Biochemist: The target is the spliceosomal protein DIB1 from Dikarya: MSYFLPHLPSGWHVDEAIKSEEDRVVVLRFGHDWDSQCMMMDETLYSVAEKVQNFAVIYLVDITEVPDFNKMYELYDPCTVMFFYRNKHIMIDLGTGNNNKI

The starting nanobody, numbered sequentially along its chain, is: QVQLVQSGGGLVQAGGSLRLSCAASVRLSDIQIMGWYRQAPGKQRELVADIGSSGSTYYADSGKGRFTISRDNAKNTVYLQMNRLKPEDTAVYYCHAPLFRGDSPEAWGQGTQVTVSS

The two are predicted to dock like this:
């Protein structure tokens, strides 16, 4: 379901994507395209991608192909969305106590 | 819409060298990642090398140590120098610039055939 959202194929590409955006939020979905939670998330991300393109860019990252961030960001869930702005991780408070990610 | 125009390629014997060129219709400083994919007969398109706007480079294992990606901002051109070519490097090579989704899809060059004979 993520055919239209771009994939970042390595840790180098993830770093470049985060570093290169001066004015937009970088949204990274970590997981697998085949995971049911990721598929639901990707449908939502796809539905908003064009609407937010002036403010955000959305990328998909496979946590097996790109394991570089798994320990650092505690990517233990099958689907995780993180937000970065000007090379800084943005914490999101959803009332769950897990403010580093969604 | 970014346009990527490729040149170079052709037929070469194993052990030889080729340089591929890709000229962009916009300043390279406005393209954050640009590089090369290839597609061999019967295989999926695979990444070969990418270069960032800072000059940082990434190489896939298939060409690491033999291929060099570089950029010339004055000419708006990215180059792939391929040395010690092998028959398994035979493929159509595509210049690629990832573009943000929406009205401006990612840009691909037209493709150029590289054929390495044994």

Structural biologist: Every structure and outcome here is a computed prediction, with no binding measurements behind it.

Biochemist: The first trial is Ser54Asn in the binder's CDR2, where serine only grazes target Glu16. What happens?

Structural biologist: Predicted binding is essentially unchanged, so serine stays. Asparagine brushes target Glu16 and Lys19, apparently too lightly to matter.

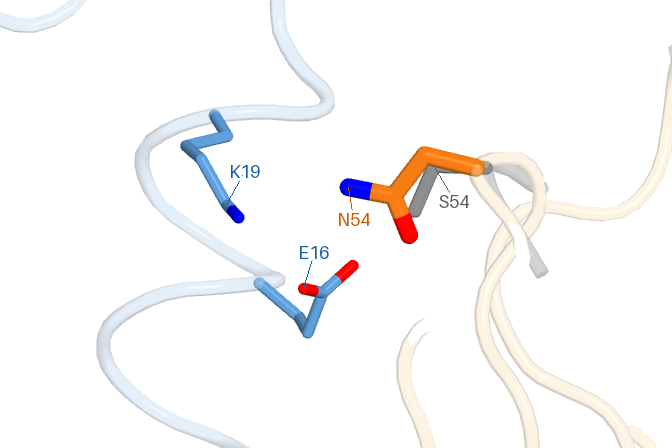
Ser54Asn near Glu16 and Lys19, with the old side chain gray, the new one orange and target residues blue. Only one of the repeated predictions is pictured each time, with dashes for its possible hydrogen bonds; some don't hold up in repeat predictions, and the text doesn't count them.

Biochemist: What about Arg101Leu in CDR3? The arginine just brushes target Gln53.

Structural biologist: It is predicted to boost binding, giving the best design so far. Leucine finds no steady partner, but binder Pro105 now packs against target Phe4, so the benefit may come from the loop settling differently.

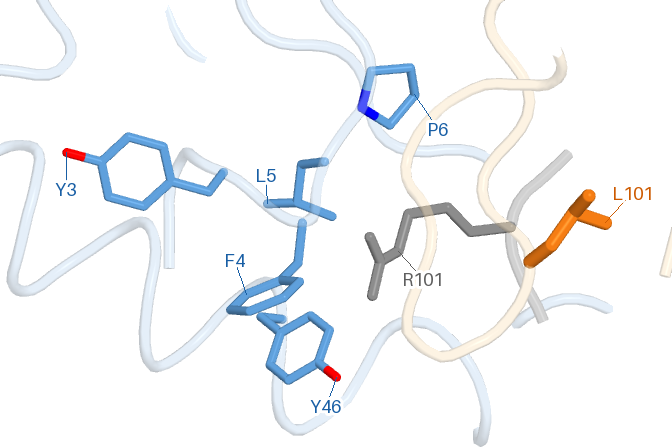
Arg101Leu, with target Tyr3, Phe4, Leu5, Pro6 and Tyr46.

Biochemist: Next is Pro98Leu in CDR3, where proline lightly touches target Pro6, His7 and Tyr59.

Structural biologist: The score is about level, and proline stays. Leucine packs against target Pro6 and Tyr59, but binder Phe100 and Pro105 lose hydrophobic contacts, perhaps cancelling the gains.

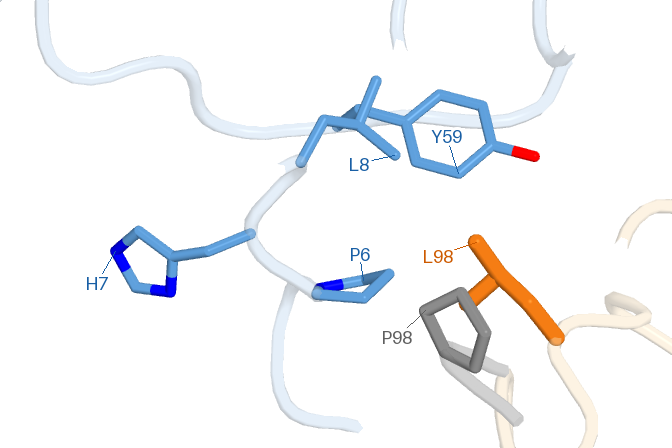
Pro98Leu, with target Pro6, His7, Leu8 and Tyr59.

Biochemist: And Ser104Leu, at a CDR3 position with no steady target contact?

Structural biologist: The predicted effect is negative. Leucine finds no partner either, and the pose shifts. Despite some new packing elsewhere, binder Ser54 loses a hydrogen bond to target Glu16, and binder Phe100 leaves target Leu5 and Ala49.

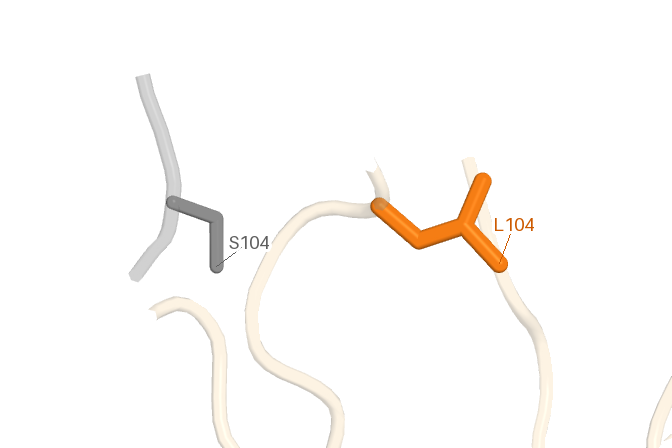
Ser104Leu, with the old binder laid onto the new pose and no target residue close enough to draw.

Biochemist: Now Ser54Gly, Tyr58Phe, Asp103Leu and Pro105Arg together. In the best design so far, Ser54 hydrogen-bonds to target Glu16, and Tyr58 lies against target Ser10, Trp12 and His13. Asp103 grazes target Phe4 and Tyr46, while Pro105 rests on target Tyr3 through Pro6.

Structural biologist: This variant is predicted to bind worse. Phe58 keeps the ring contacts and Leu103 reaches target Glu50, but Gly54 and Arg105 hold nothing steadily. Either loss could matter; this trial cannot separate them.

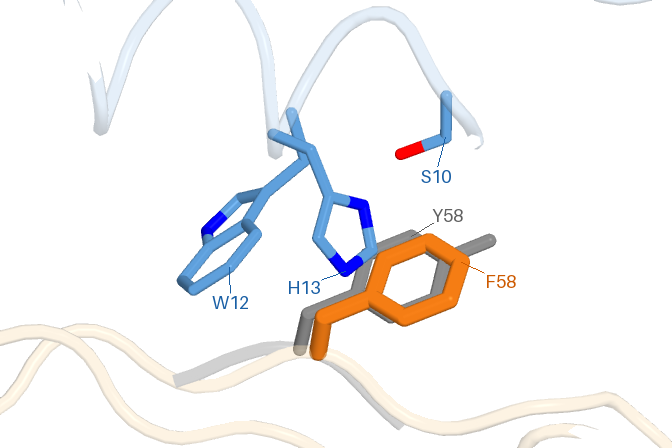
Tyr58Phe, with target Ser10, Trp12 and His13.

Biochemist: What does Ser54Gly do alone? Serine bonds to target Glu16 through both side chain and backbone.

Structural biologist: It too is inferior by the score. Both bonds vanish, and binder Phe100 and Pro105 lose packing. Removing the hydroxyl and adding flexibility probably loosens CDR2's hold on that target helix.

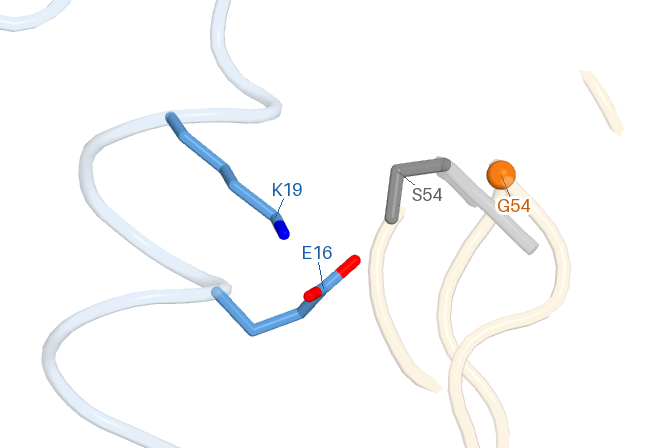
Ser54Gly, with target Glu16 and Lys19.

Biochemist: Then Gly52Ser, Ser54Gly, Tyr58Phe and Gly102Pro. Ser54 and Tyr58 sit as before; Gly52 skims target Trp12 and Glu16, and Gly102 skims target Tyr46.

Structural biologist: The predicted effect is strongly negative. No reliable pose emerges, so there are no contacts to interpret. Ser54Gly alone costs less, suggesting that the other mutations add to the damage.

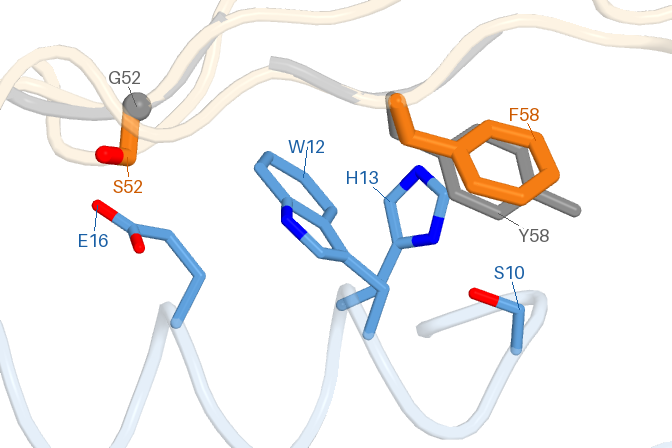
Tyr58Phe and Gly52Ser laid onto the earlier design's pose, with target Ser10, Trp12, His13 and Glu16.

Biochemist: How about Ile51Leu in CDR2? Isoleucine has only marginal contact with target Trp12.

Structural biologist: It is predicted to diminish binding sharply. Leucine's contact is just as marginal, while binder Ser54's bond to target Glu16 and some binder Phe100 packing disappear. The contacts don't explain so large a drop.

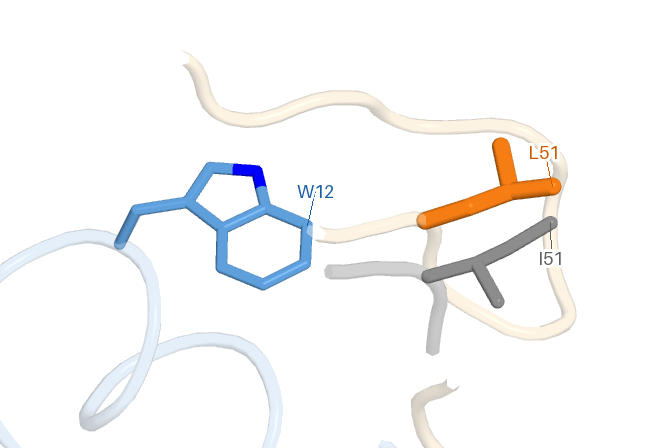
Ile51Leu, with target Trp12.

Biochemist: And Pro98Asp, replacing the proline beside target Pro6, His7 and Tyr59?

Structural biologist: That is far inferior by the score, and no dependable pose is found. Since leucine is tolerated, the likely trouble is a charge shedding its water against a largely nonpolar patch.

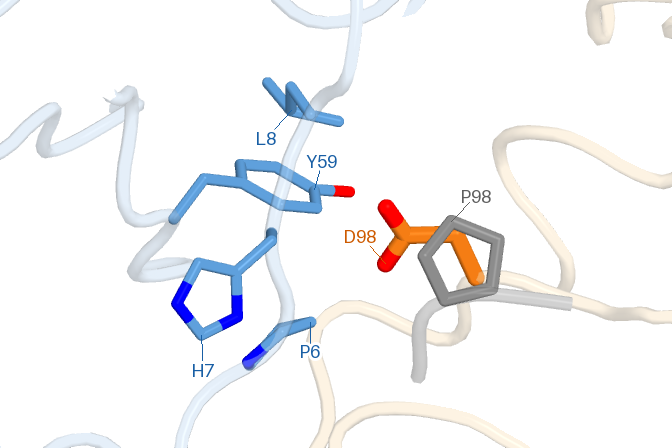
Pro98Asp laid onto the earlier design's pose, with target Pro6, His7, Leu8 and Tyr59.

Biochemist: What of Gly102Leu in CDR3, where glycine grazes target Tyr46?

Structural biologist: The variant is predicted to bind much worse. Leucine packs against target Gln53 and bonds to it through the backbone, but binder Ser54 loses its bond to target Glu16. The loop may need glycine's flexibility.

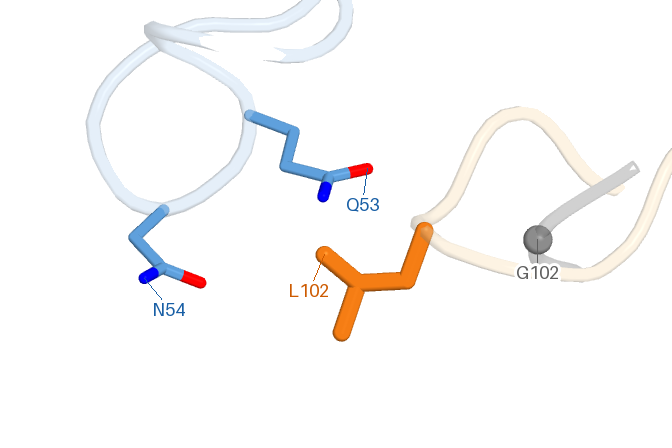
Gly102Leu, with target Gln53 and Asn54 and the old binder laid onto the new pose.

Biochemist: Next come Gln32Leu, Pro98Leu, Leu101Arg and Ser104Leu. Gln32, in CDR1, rests against target Ser20, and Pro98 brushes target Pro6, His7 and Tyr59. Leu101 and Ser104 lack steady partners.

Structural biologist: The predicted effect is positive, and all four enter the best design so far. Leu32 packs against target Glu16 and Ala17, and Leu98 against target Pro6 and Tyr59. Arg101 hydrogen-bonds to target Asn54 and lies against target Arg24 despite their like charges; Leu104 remains unengaged. Broader nonpolar packing may help. Leu32 is tempting to credit, since the others show no advantage singly, but no variant isolates it.

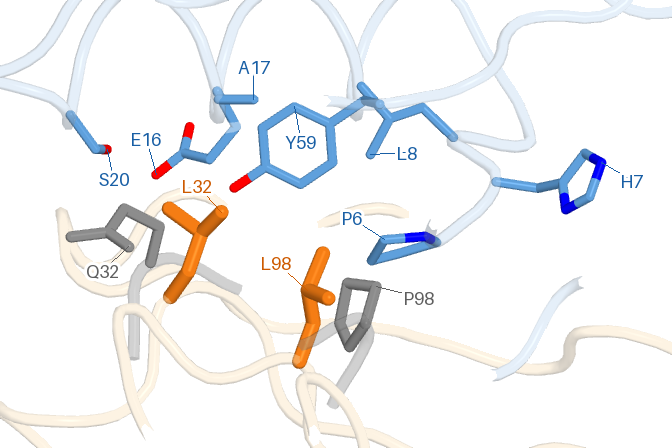
Gln32Leu and Pro98Leu, with target Pro6, His7, Leu8, Glu16, Ala17, Ser20 and Tyr59.

Biochemist: What about Gly52Ala in CDR2, where glycine skims target Trp12 and Glu16?

Structural biologist: It is superior by the score and becomes the best design so far. The methyl packs against both residues, probably filling a small gap. Binder Gly102 also gains a backbone bond to target Gln53, though a few contacts with target Glu16 and Ser20 lapse.

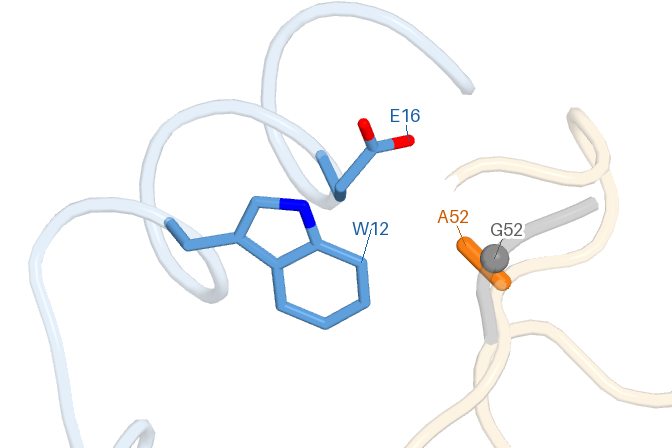
Gly52Ala, with target Trp12 and Glu16.

Biochemist: And Ile51Phe, replacing the isoleucine that grazes target Trp12?

Structural biologist: Predicted binding hardly moves, so isoleucine stays. Phenylalanine also only grazes that tryptophan. Its tolerance suggests that leucine's penalty here is not about bulk.

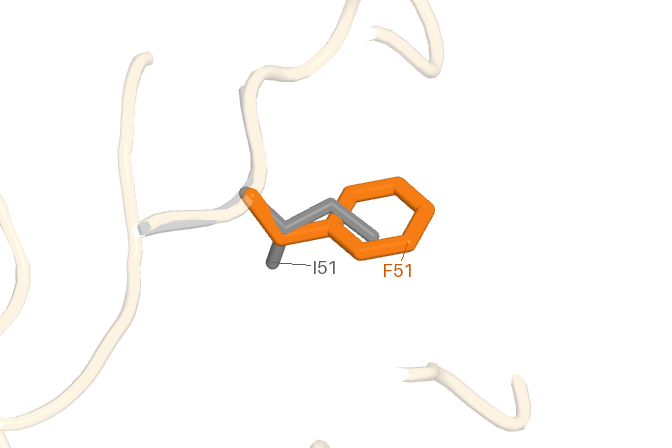
Ile51Phe, with no target residue close enough to draw.

Biochemist: Now Ser54Thr, Leu98Met, Arg101Phe and Gly102Thr. Ser54 bonds to target Glu16, and Leu98 packs against target Pro6 and Tyr59. Arg101 engages target Arg24 and Asn54, and Gly102's backbone bonds to target Gln53.

Structural biologist: Together they are predicted to diminish binding greatly. Thr54 keeps its bond, Met98 packs against target Leu8 and Tyr59, and Phe101 loses contact. Thr102 trades the backbone bond for packing against target Ala49 and Gln53. Losing glycine is a suspect, given Gly102Leu, but remains unproven.

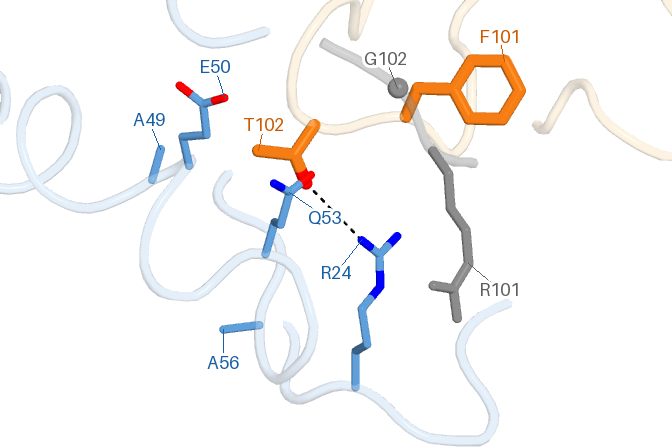
Gly102Thr and Arg101Phe, with target Arg24, Ala49, Glu50, Gln53 and Ala56 and the old binder laid onto the new pose.

Biochemist: How does Arg101Val fare? The arginine lies against target Arg24 and bonds to target Asn54.

Structural biologist: It is about even by the score, so arginine remains. Valine has no steady partner, and CDR3 loses backbone bonds to target Arg24 and Gln53. New packing against target Tyr3 and Glu21, and fewer like-charge pairings, may compensate.

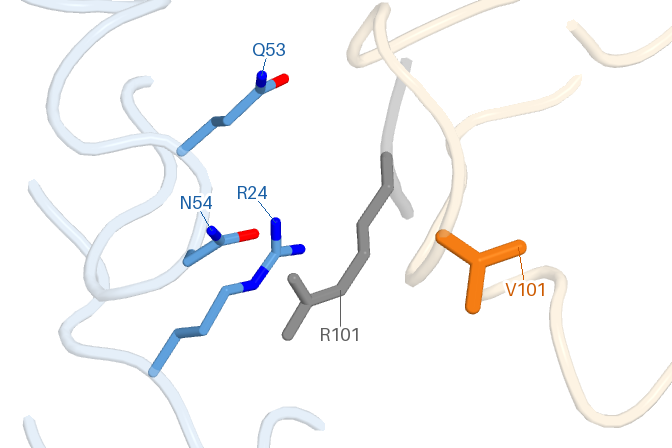
Arg101Val, with target Arg24, Gln53 and Asn54.

Biochemist: And Ala52Leu, where alanine nestles against target Trp12 and Glu16?

Structural biologist: Much worse binding is predicted, with no trustworthy pose. The gap that takes a methyl is probably too small for leucine.

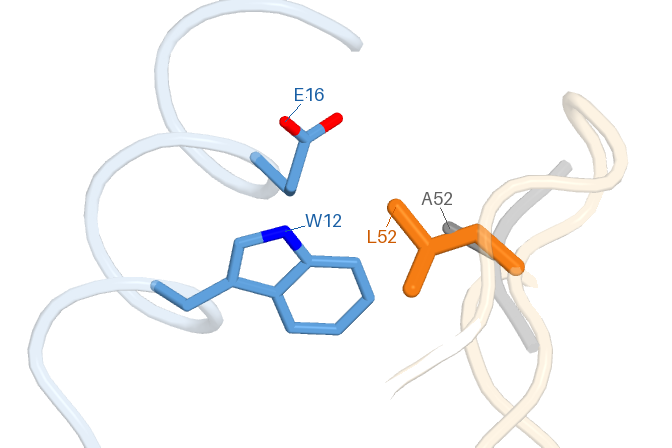
Ala52Leu, with target Trp12 and Glu16.

Biochemist: What about Phe100Glu in CDR3? Phenylalanine packs against target Ser20, and its backbone bonds to target Arg24.

Structural biologist: The predicted effect is negative. The backbone bond survives, but glutamate loses the packing and sits near target Glu21, which likely repels it. Binder Arg101 and Gly102 also lose their hydrogen bonds.

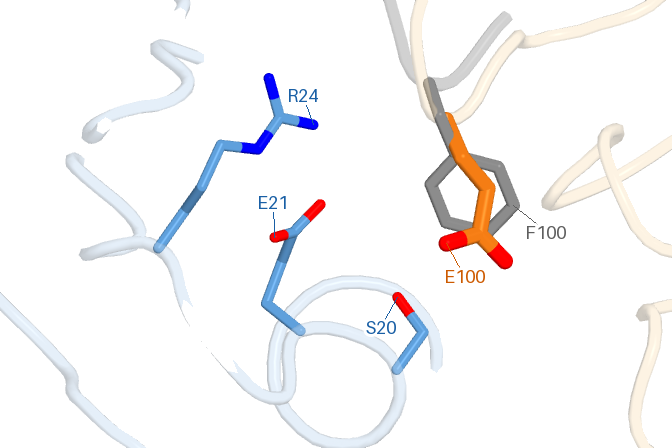
Phe100Glu, with target Ser20, Glu21 and Arg24.

Biochemist: Which design is best overall?

Structural biologist: The one carrying Gln32Leu, Gly52Ala, Pro98Leu and Ser104Leu, with Arg101 restored. It is predicted to bind far better than the start, with a confidently modelled interface: QVQLVQSGGGLVQAGGSLRLSCAASVRLSDILIMGWYRQAPGKQRELVADIASSGSTYYADSGKGRFTISRDNAKNTVYLQMNRLKPEDTAVYYCHALLFRGDLPEAWGQGTQVTVSS

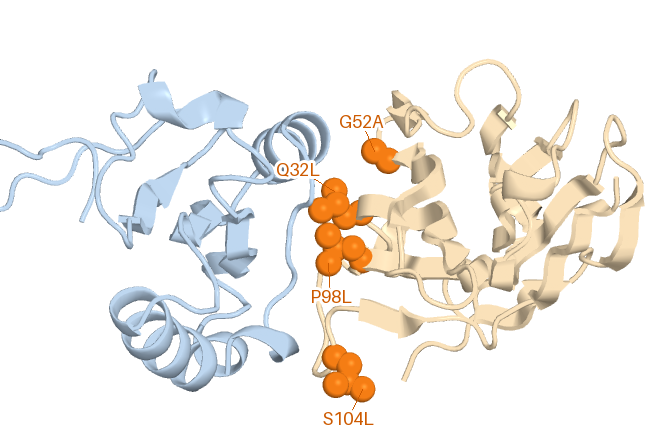
The final complex, with the target pale blue, the binder pale orange and side chains that differ from the start as orange spheres.

Biochemist: So what does this target want from a binder?

Structural biologist: The predictions favor a close fit around the target's Trp12–Ser20 helix. Binder Ile33, Asp50, Ser56 and Tyr58 surround target Trp12 and His13 with packing and hydrogen bonds, though none is varied alone. Binder position 52 suits a methyl, 54 a small polar group able to bond to target Glu16, and 32 accommodates leucine against target Ala17.

In CDR3, the predictions favor a nonpolar residue at 98 against target Pro6 and Tyr59, phenylalanine at 100 and glycine at 102, while 101 is more forgiving. They argue against acids at binder positions 98 and 100, bulk at 52 or 102, glycine at 54 and leucine at 51.